User: Which surface of the target, a DUF4258 domain-containing protein from Rhodospirillales, does this nanobody cover?

Target: MPDPIPFRRPVNWQALRASDAERIVRERSEKTENVKLSEHAFDRIEERSIIADDVYDILRTGFIDGEPRADEDAWTVVMTKRMPGTRRAGVVTLIMQQDAAVFVKTVEWMDWTR

Starting nanobody: QVQLVESGGGLVQAGGSLRLSCAASERTFDFLMMGWFRQAPGKEREFVAAILWVNGRTDYADSVKGRFTISRDNNKNTISLQMNSLKPEDTAVYYCAASEDLVNPFDPDEADHWGQGTQVTVSS

This is the structural model for those sequences.
């Protein structure tokens, strides 16, 4: 059975769906040049021993955590993935309708203990 | 500079309820996490509840789980803490906190901004 045609309808950027946000992040991040790391994200990668290749892996094959959130002219999308060694990492991104970039705001281990 | 303003504190009898609110003076989209801490006289400030502002996930201290509920209001620059089944040991100054980064929500040293606090007193 072919995929429903709705998978090809325009994305509703006024009320971004989680499934659309996840797909957009995955698709855009296939091109490394679309992934823009902030200075803060670079610092956090070093501090947390998360290598840059892991960030790309999380963006390309990870899953959205929670719902996308409107942030002025952009949407904040959190992508997560269970990494080797049983830890879970998260990447906080911004995406915009008119830009192919995935802007990485920060990266963190999300398996905190109390 | 961002200011956090708590409200809703007061005196209540054990078993009662209160609802705290915290409003940010600027857009909450600069925050990734918000939460509540409390400090009783002579004790260290302790974690109560947090919400990952970016996606709405919540976490609670074991001592309040099932009794307290943190939520985001429809106004995106405000969080609330619904406190039910209050006990005398819940008596404390309650502080709103926020971080502009994705941090360990249980560590008060990770918060970037703090409110001035609102007193909650639970009498027996």
């Amino acid at each position: 059975m072919p995929d429903p045609i709705p998978f090809r309808r325009p994305v509703n950027w006024q009320a971004l769906r989680a499934s659309d946000a996840e797909r957009i992040v995955r698709e855009r991040s296939e091109k490394t040049e679309n992934v823009k790391l902030s200075e803060h994200a670079f610092d956090r990668i070093e501090e947390r021993s998360i290598i840059a290749d892991d960030v790309y892996d999380i963006l390309r094959t990870g899953f959205i955590d929670g719902e996308p959130r409107a942030d002025e002219d952009a949407w904040t999308v959190v992508m997560t993935k269970r990494m080797p060694g049983t830890r879970r990492a998260g990447v906080v991104t911004l995406i915009m309708q008119q830009d192919a970039a995935v802007f990485v705001k920060t990266v963190e281990w999300m398996d905190w203990t109390r | 500079q961002v200011q956090l303003v708590e409200s809703g504190g007061g005196l209540v009898q054990a078993g009662g309820s209160l609802r705290l609110s915290c409003a940010a003076s600027e857009r909450t989209f600069d925050f990734l996490m918000m939460g509540w801490f409390r400090q009783a006289p002579g004790k260290e400030r302790e974690f109560v509840a947090a919400i990952l502002w970016v996606n709405g996930r919540t976490d609670y201290a074991d001592s309040v789980k099932g009794r307290f509920t943190i939520s985001r209001d429809n106004n995106k620059n405000t969080i609330s803490l619904q406190m039910n089944s209050l006990k005398p040991e819940d008596t404390a100054v309650y502080y709103c906190a926020a971080s502009e980064d994705l941090v360990n929500p249980f560590d008060p040293d990770e918060a970037d901004h703090w409110g001035q606090g609102t007193q909650v007193t639970v009498s027996s």

Model: It covers several strands, their neighbouring loops, one side of a helix and the C-terminal tail. All structures and binding effects here are predicted by computation, not measured in a laboratory. Numbering is sequential along each chain, not by an antibody scheme. Each nanobody mutant is compared with the baseline, the best design so far.

User: What does p.Asp30Ser/p.Val54Phe do?

Model: It is predicted to strengthen binding greatly and becomes the baseline. In CDR2, Val54 rests on target Thr76 and Val78; Phe54 reaches target Asp65, Val78 and Met110 and pairs backbones with Glu67. Ser30, in CDR1, only grazes the target. The ring plausibly fills this surface better, though neither change is isolated.

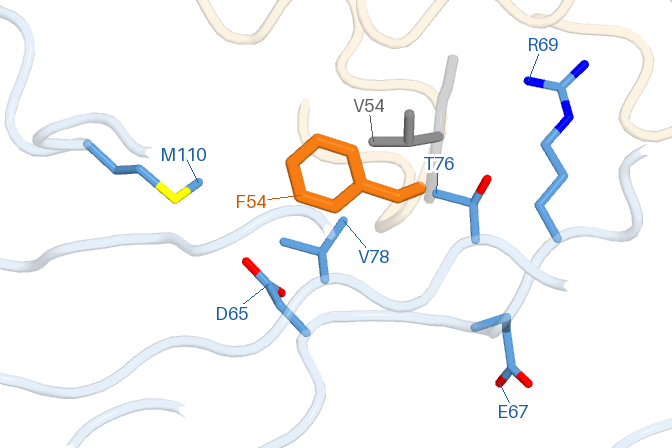
The p.Val54Phe change, old side chain gray and new orange, with target residues including Asp65, Val78 and Met110 in blue. These views use one predicted model apiece and draw its polar contacts as dashes; the description keeps to bonds found in a majority of the models.

User: And p.Phe54Tyr/p.Asp101Glu/p.Phe106Trp?

Model: This mutant comes out far behind in the prediction. Both aromatic replacements keep their contacts. In CDR3, Glu101 loses the hydrogen bond to target Thr106, and Leu102 its backbone bond to target Arg44, so the longer acid may fit poorly.

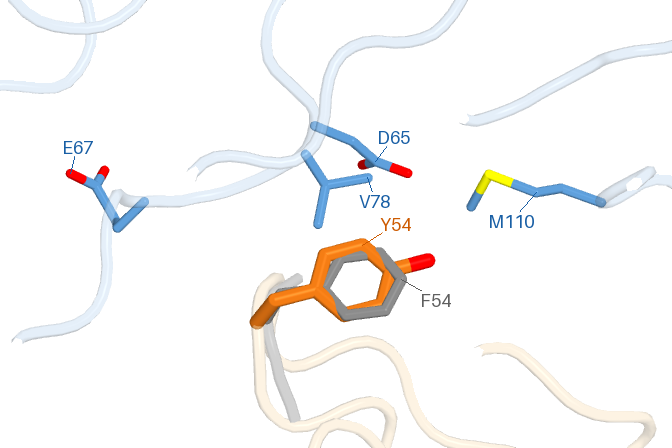
The p.Phe54Tyr change beside target Asp65, Val78 and Met110.

User: What about p.Asn55Glu?

Model: It is expected to be a much weaker binder. Asn55 hydrogen-bonds to target Asp65, which glutamate would probably repel, but no reliable pose emerges to confirm that.

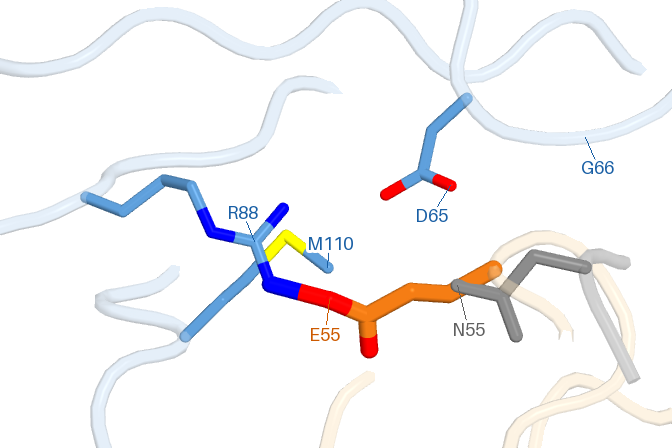
The p.Asn55Glu change near target Asp65 and Gly66.

User: How does p.Asp101Ser fare?

Model: The predicted effect is strongly negative. Asp101 forms a salt bridge with target Arg44 and hydrogen bonds with His40 and Thr106. Serine, shorter and neutral, manages only a hydrogen bond to Arg44, and binder Leu102 loses its backbone bond there.

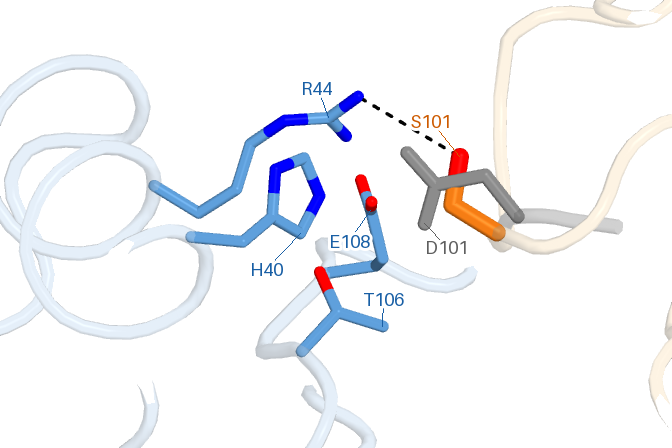
The p.Asp101Ser change among target His40, Arg44 and Thr106.

User: And p.Trp53Met?

Model: It comes out ahead in the prediction and is carried forward. Tryptophan leans on target Arg69, whereas Met53 makes a backbone hydrogen bond to it. Binder Phe29 and Ser30 also engage target Asp71, suggesting that the slimmer side chain lets CDR1 settle.

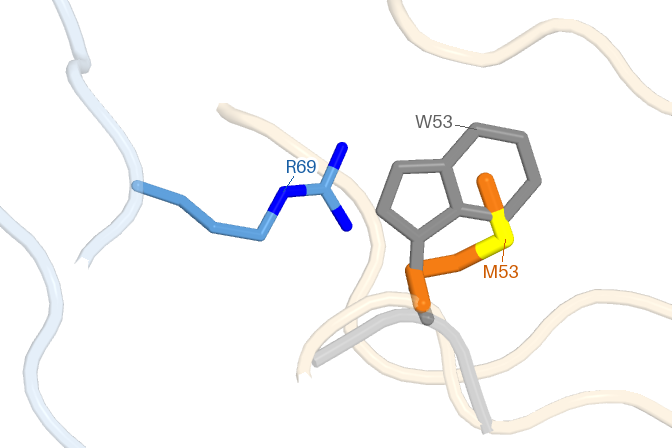
The p.Trp53Met change beside target Arg69.

User: What happens with p.Val103Ile?

Model: Predicted binding is essentially unchanged, so the baseline stays. Either CDR3 side chain only brushes target Arg44 and Trp112, apparently leaving the extra carbon little to do.

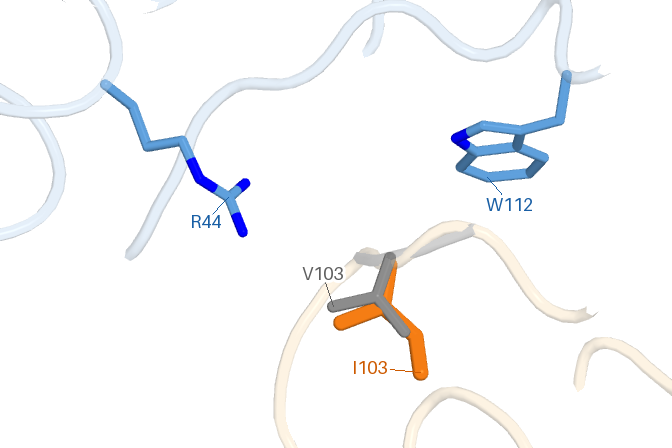
The p.Val103Ile change near target Arg44 and Trp112.

User: And p.Leu32Tyr?

Model: It is predicted to weaken binding sharply. Tyrosine keeps leucine's contact with target Val92 and hydrogen-bonds to Lys105, but binder Phe29, Ser30 and Lys76 lose interactions with target Asp71. Its bulk may displace CDR1.

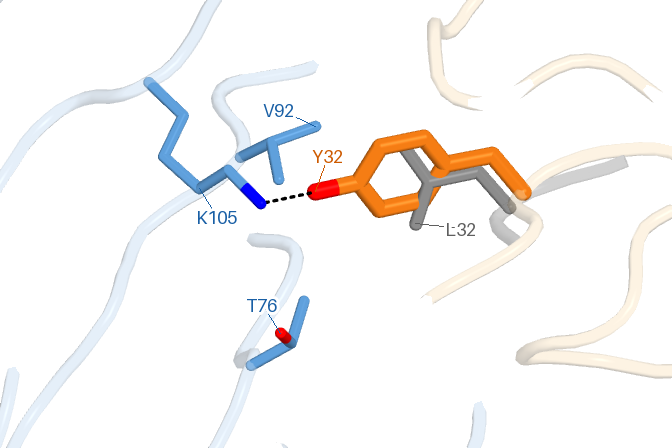
The p.Leu32Tyr change among target Thr76, Val92 and Lys105.

User: What about p.Phe29Tyr/p.Val103Asp?

Model: The predicted effect is negative. Tyr29 sits more loosely on target Asp71. Asp103 gains a salt bridge with target Arg44 but approaches the acidic Glu108, while binder Leu102 loses its backbone bond to Arg44. Those costs may outweigh the bridge.

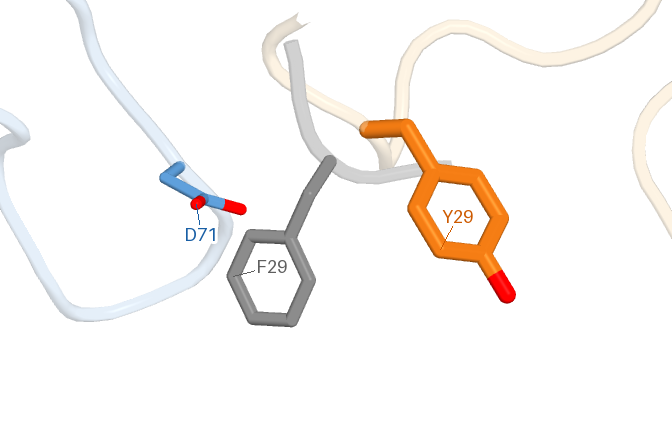
The p.Phe29Tyr change beside target Asp71.

User: And p.Phe54Tyr/p.Asn55Asp/p.Arg57Ser?

Model: This is expected to be a far weaker binder. Tyr54 hydrogen-bonds to target Asp65 but loses Met110 and the Glu67 backbone pairing. Ser57 gives up arginine's light touch on the tail. Asp55 replaces a hydrogen bond to target Asp65 with a like charge, a plausible contributor.

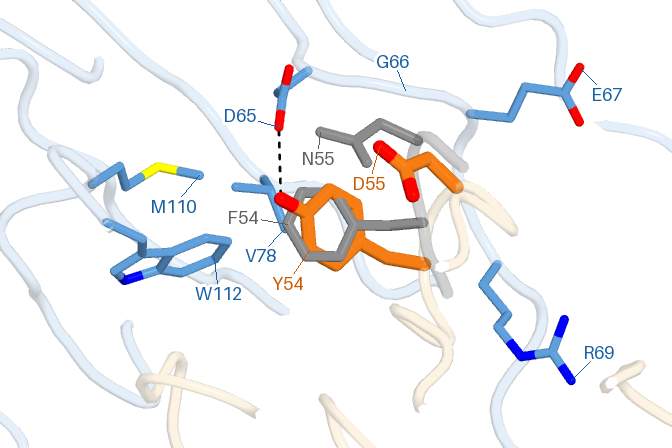
The p.Phe54Tyr/p.Asn55Asp changes near target Asp65, Glu67 and Met110.

User: How does p.Pro105Lys/p.Phe106Arg fare?

Model: It comes out far behind in the prediction. Lys105 still lies against target Trp112, but Arg106 abandons phenylalanine's contacts with target Thr113 and Arg114. Added positive charge may suit this arginine-tipped tail poorly. CDR1 also loses contacts with target Asp71.

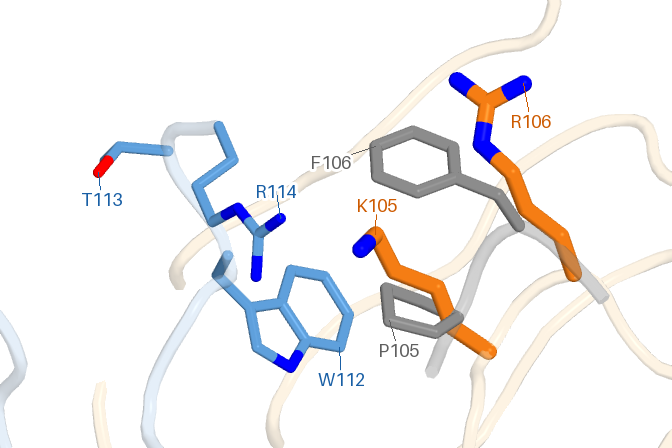
The p.Pro105Lys/p.Phe106Arg changes along target Trp112, Thr113 and Arg114.

User: And p.Phe29Ser?

Model: The predicted effect is neutral, and the baseline stays. Serine scarcely reaches target Asp71, where the ring rests, so that packing seems dispensable.

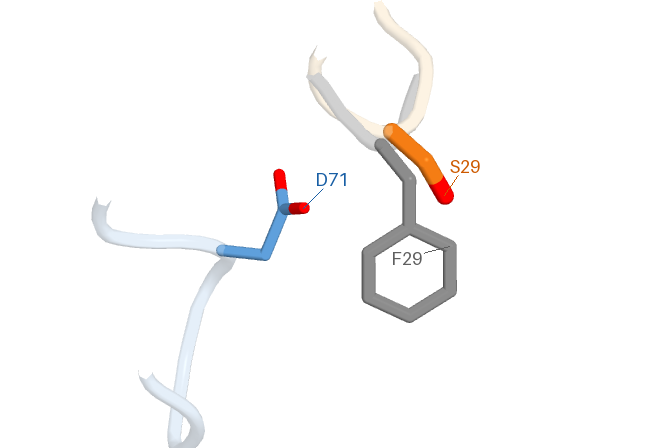
The p.Phe29Ser change beside target Asp71.

User: What does p.Thr28Tyr/p.Phe106Asn do?

Model: It is predicted to weaken binding greatly. Tyr28 finds no lasting partner, and its CDR1 neighbours lose contacts with target Asp71. Asn106 merely skims target Thr113 and leaves Arg114. Either region could account for the decline.

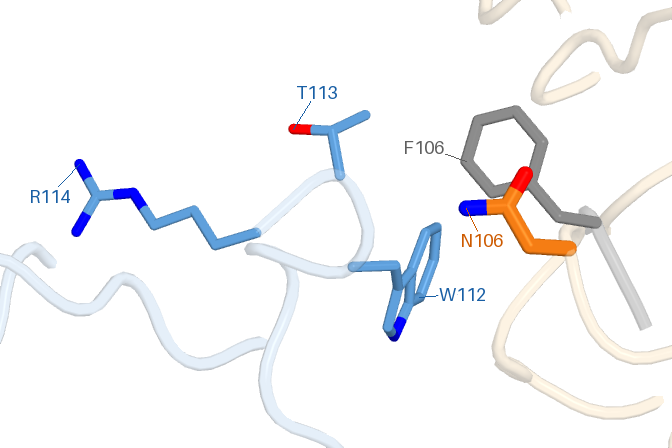
The p.Phe106Asn change along target Trp112, Thr113 and Arg114.

User: And p.Phe29Trp/p.Phe31Ile/p.Asp101Leu?

Model: The predicted effect is strongly negative. Leu101 still touches target His40 and Thr106, but its side chain cannot supply aspartate's hydrogen bonds or salt bridge. Ile31 loses a backbone bond to target Arg69, and Trp29 shifts from target Asp71 to Ala70, so the cause may be shared.

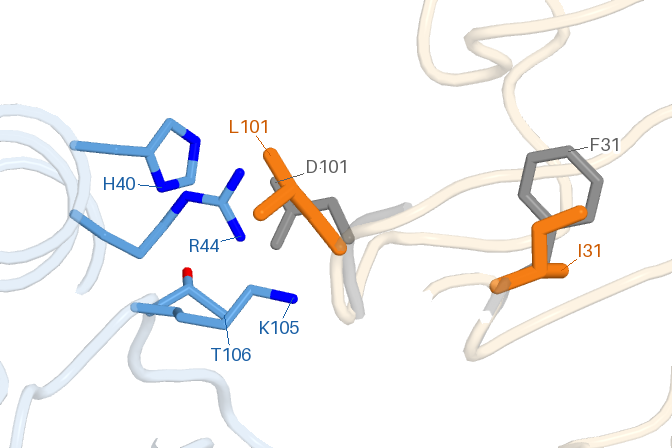
The p.Phe31Ile/p.Asp101Leu changes with target His40, Arg44 and Thr106.

User: What about p.Phe54Glu/p.Asn55Phe/p.Val103Tyr?

Model: A much weaker binder is expected. There is no dependable pose to inspect, but placing an acid near target Asp65 while removing the binder's Phe54 ring and Asn55 amide is probably costly.

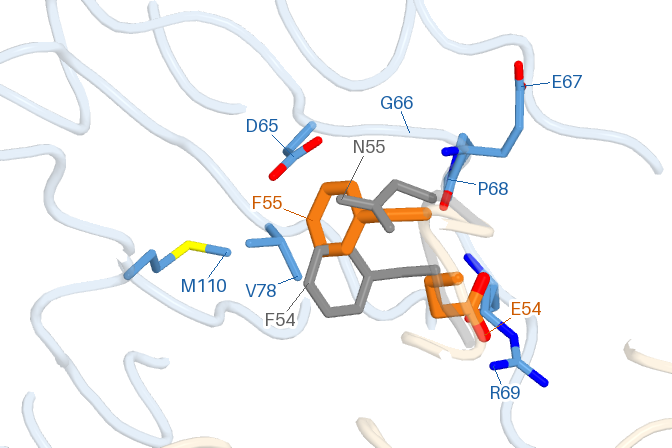
The p.Phe54Glu/p.Asn55Phe changes laid onto the baseline's pose, near target Asp65, Val78 and Met110.

User: And p.Phe29Ser/p.Arg57Asn/p.Asn104Leu?

Model: This is expected to be a stronger binder and becomes the baseline. Asn104 contacts only target Trp112; Leu104 adds target Met110, Asp111 and a backbone hydrogen bond to Glu108. Ser29 bonds to the backbone of target Ala70, while Asn57 stays peripheral. Leucine may suit the tail's hydrophobic side chains, but its share is not isolated.

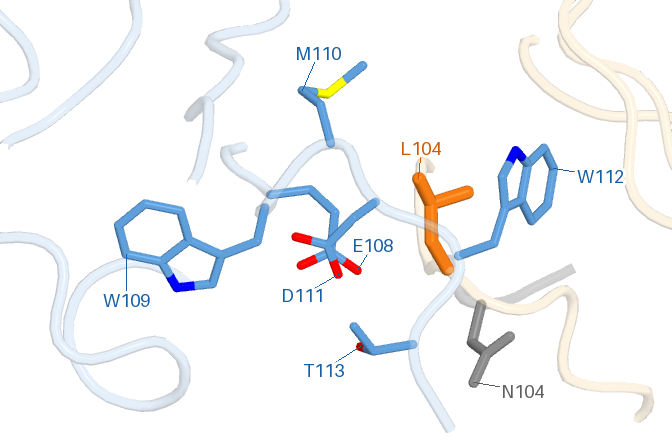
The p.Asn104Leu change along target Glu108, Met110, Asp111 and Trp112.

User: How does p.Phe54Asn/p.Val103Ile fare?

Model: It comes out behind in the prediction. Asn54 gains hydrogen bonds to target Asp65 but leaves Val78 and Met110. Since p.Val103Ile alone is neutral on an earlier baseline, lost hydrophobic packing is the likelier cause.

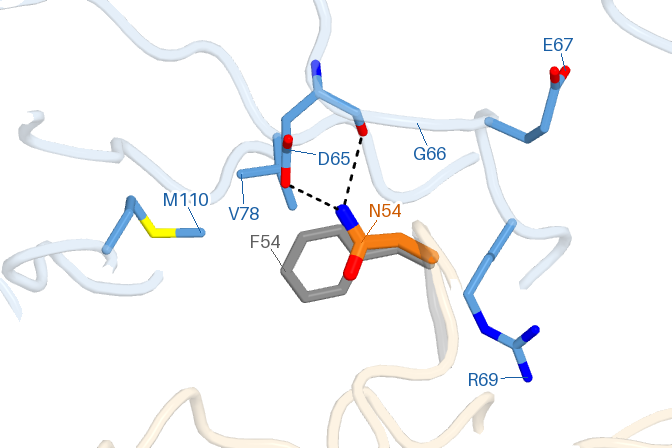
The p.Phe54Asn change beside target Asp65, Val78 and Met110.

User: And p.Asp59Phe?

Model: It is predicted to weaken binding. Asp59, in CDR2, lies against target Trp112; phenylalanine hardly meets it, and binder Met33, Ala50 and Leu52 lose it too. The larger ring may disturb the cradle around that tryptophan.

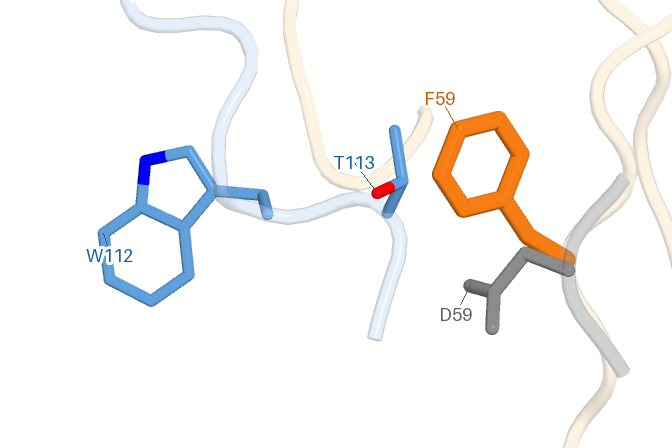
The p.Asp59Phe change near target Trp112 and Thr113.

User: What about p.Leu32Glu/p.Asp101Thr/p.Val103Lys?

Model: The predicted effect is strongly negative. No trustworthy pose results, so explanations are tentative: Glu32 would bring charge to target Val92, and target Arg44 would lose its acidic partner while gaining a lysine neighbour.

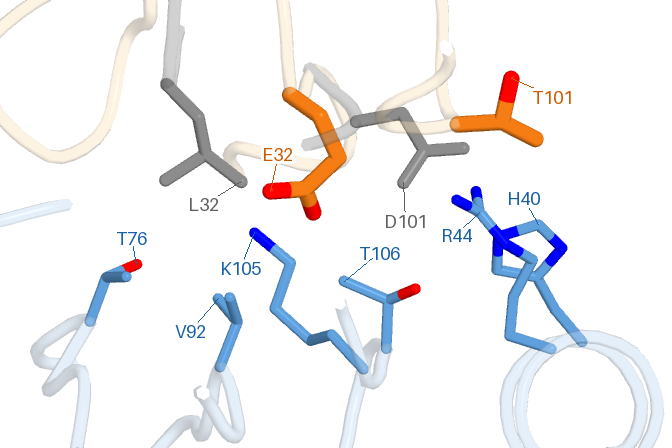
The p.Leu32Glu/p.Asp101Thr changes with target His40, Arg44 and Val92.

User: And p.Leu32Phe/p.Thr58Ile/p.Val103Leu?

Model: This mutant comes out far behind in the prediction. Phe32 extends from target Val92 to Thr76 and Lys105, Ile58 loses threonine's backbone bond to target Trp112, and Leu103 remains marginal. A ring at 32 may again be too bulky, though the contacts do not fully explain so large a drop.

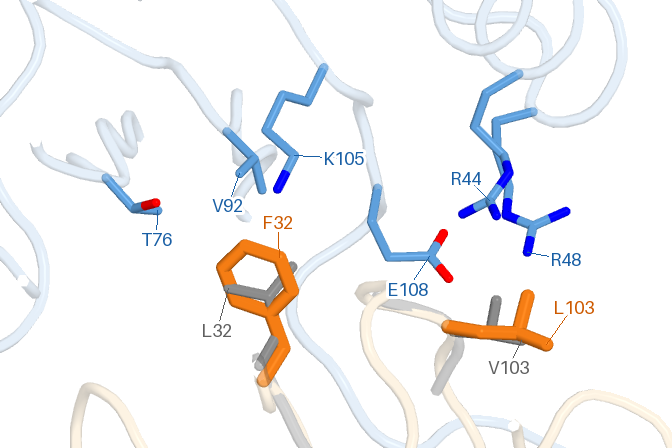
The p.Leu32Phe/p.Val103Leu changes with target Arg44, Thr76, Val92 and Lys105.

User: Which design is best overall, and what does this target want?

Model: The best carries p.Phe29Ser/p.Asp30Ser/p.Trp53Met/p.Val54Phe/p.Arg57Asn/p.Asn104Leu and is expected to be a far stronger binder than the starting nanobody.

Final sequence: QVQLVESGGGLVQAGGSLRLSCAASERTSSFLMMGWFRQAPGKEREFVAAILMFNGNTDYADSVKGRFTISRDNNKNTISLQMNSLKPEDTAVYYCAASEDLVLPFDPDEADHWGQGTQVTVSS

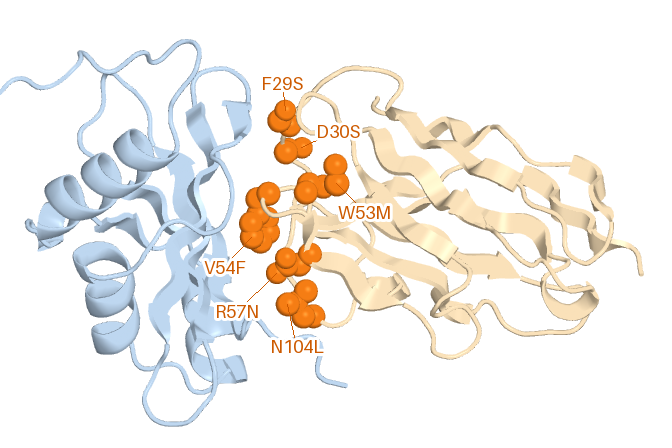
The final complex, target pale blue and binder pale orange, with side chains that differ from the start as orange spheres.

In CDR2, the predictions favor flexible methionine at 53 beside target Arg69, phenylalanine at 54 over target Val78 and Met110, and a neutral amide at 55 bonding to target Asp65. In CDR3, they favor aspartate at 101, whose charge and length appear matched to target His40, Arg44 and Thr106. The preferred design also has leucines at 102 and 104 against target Met110, keeps Leu32 on target Val92, and surrounds target Trp112 with binder Met33, Ala50, Leu52 and Asp59.

The predictions argue against acids facing target Asp65, aromatic bulk at binder positions 32 or 59, and replacing Asp101. Less certainly, they disfavor polar replacements for binder Phe54 or Phe106, which appear only alongside other changes.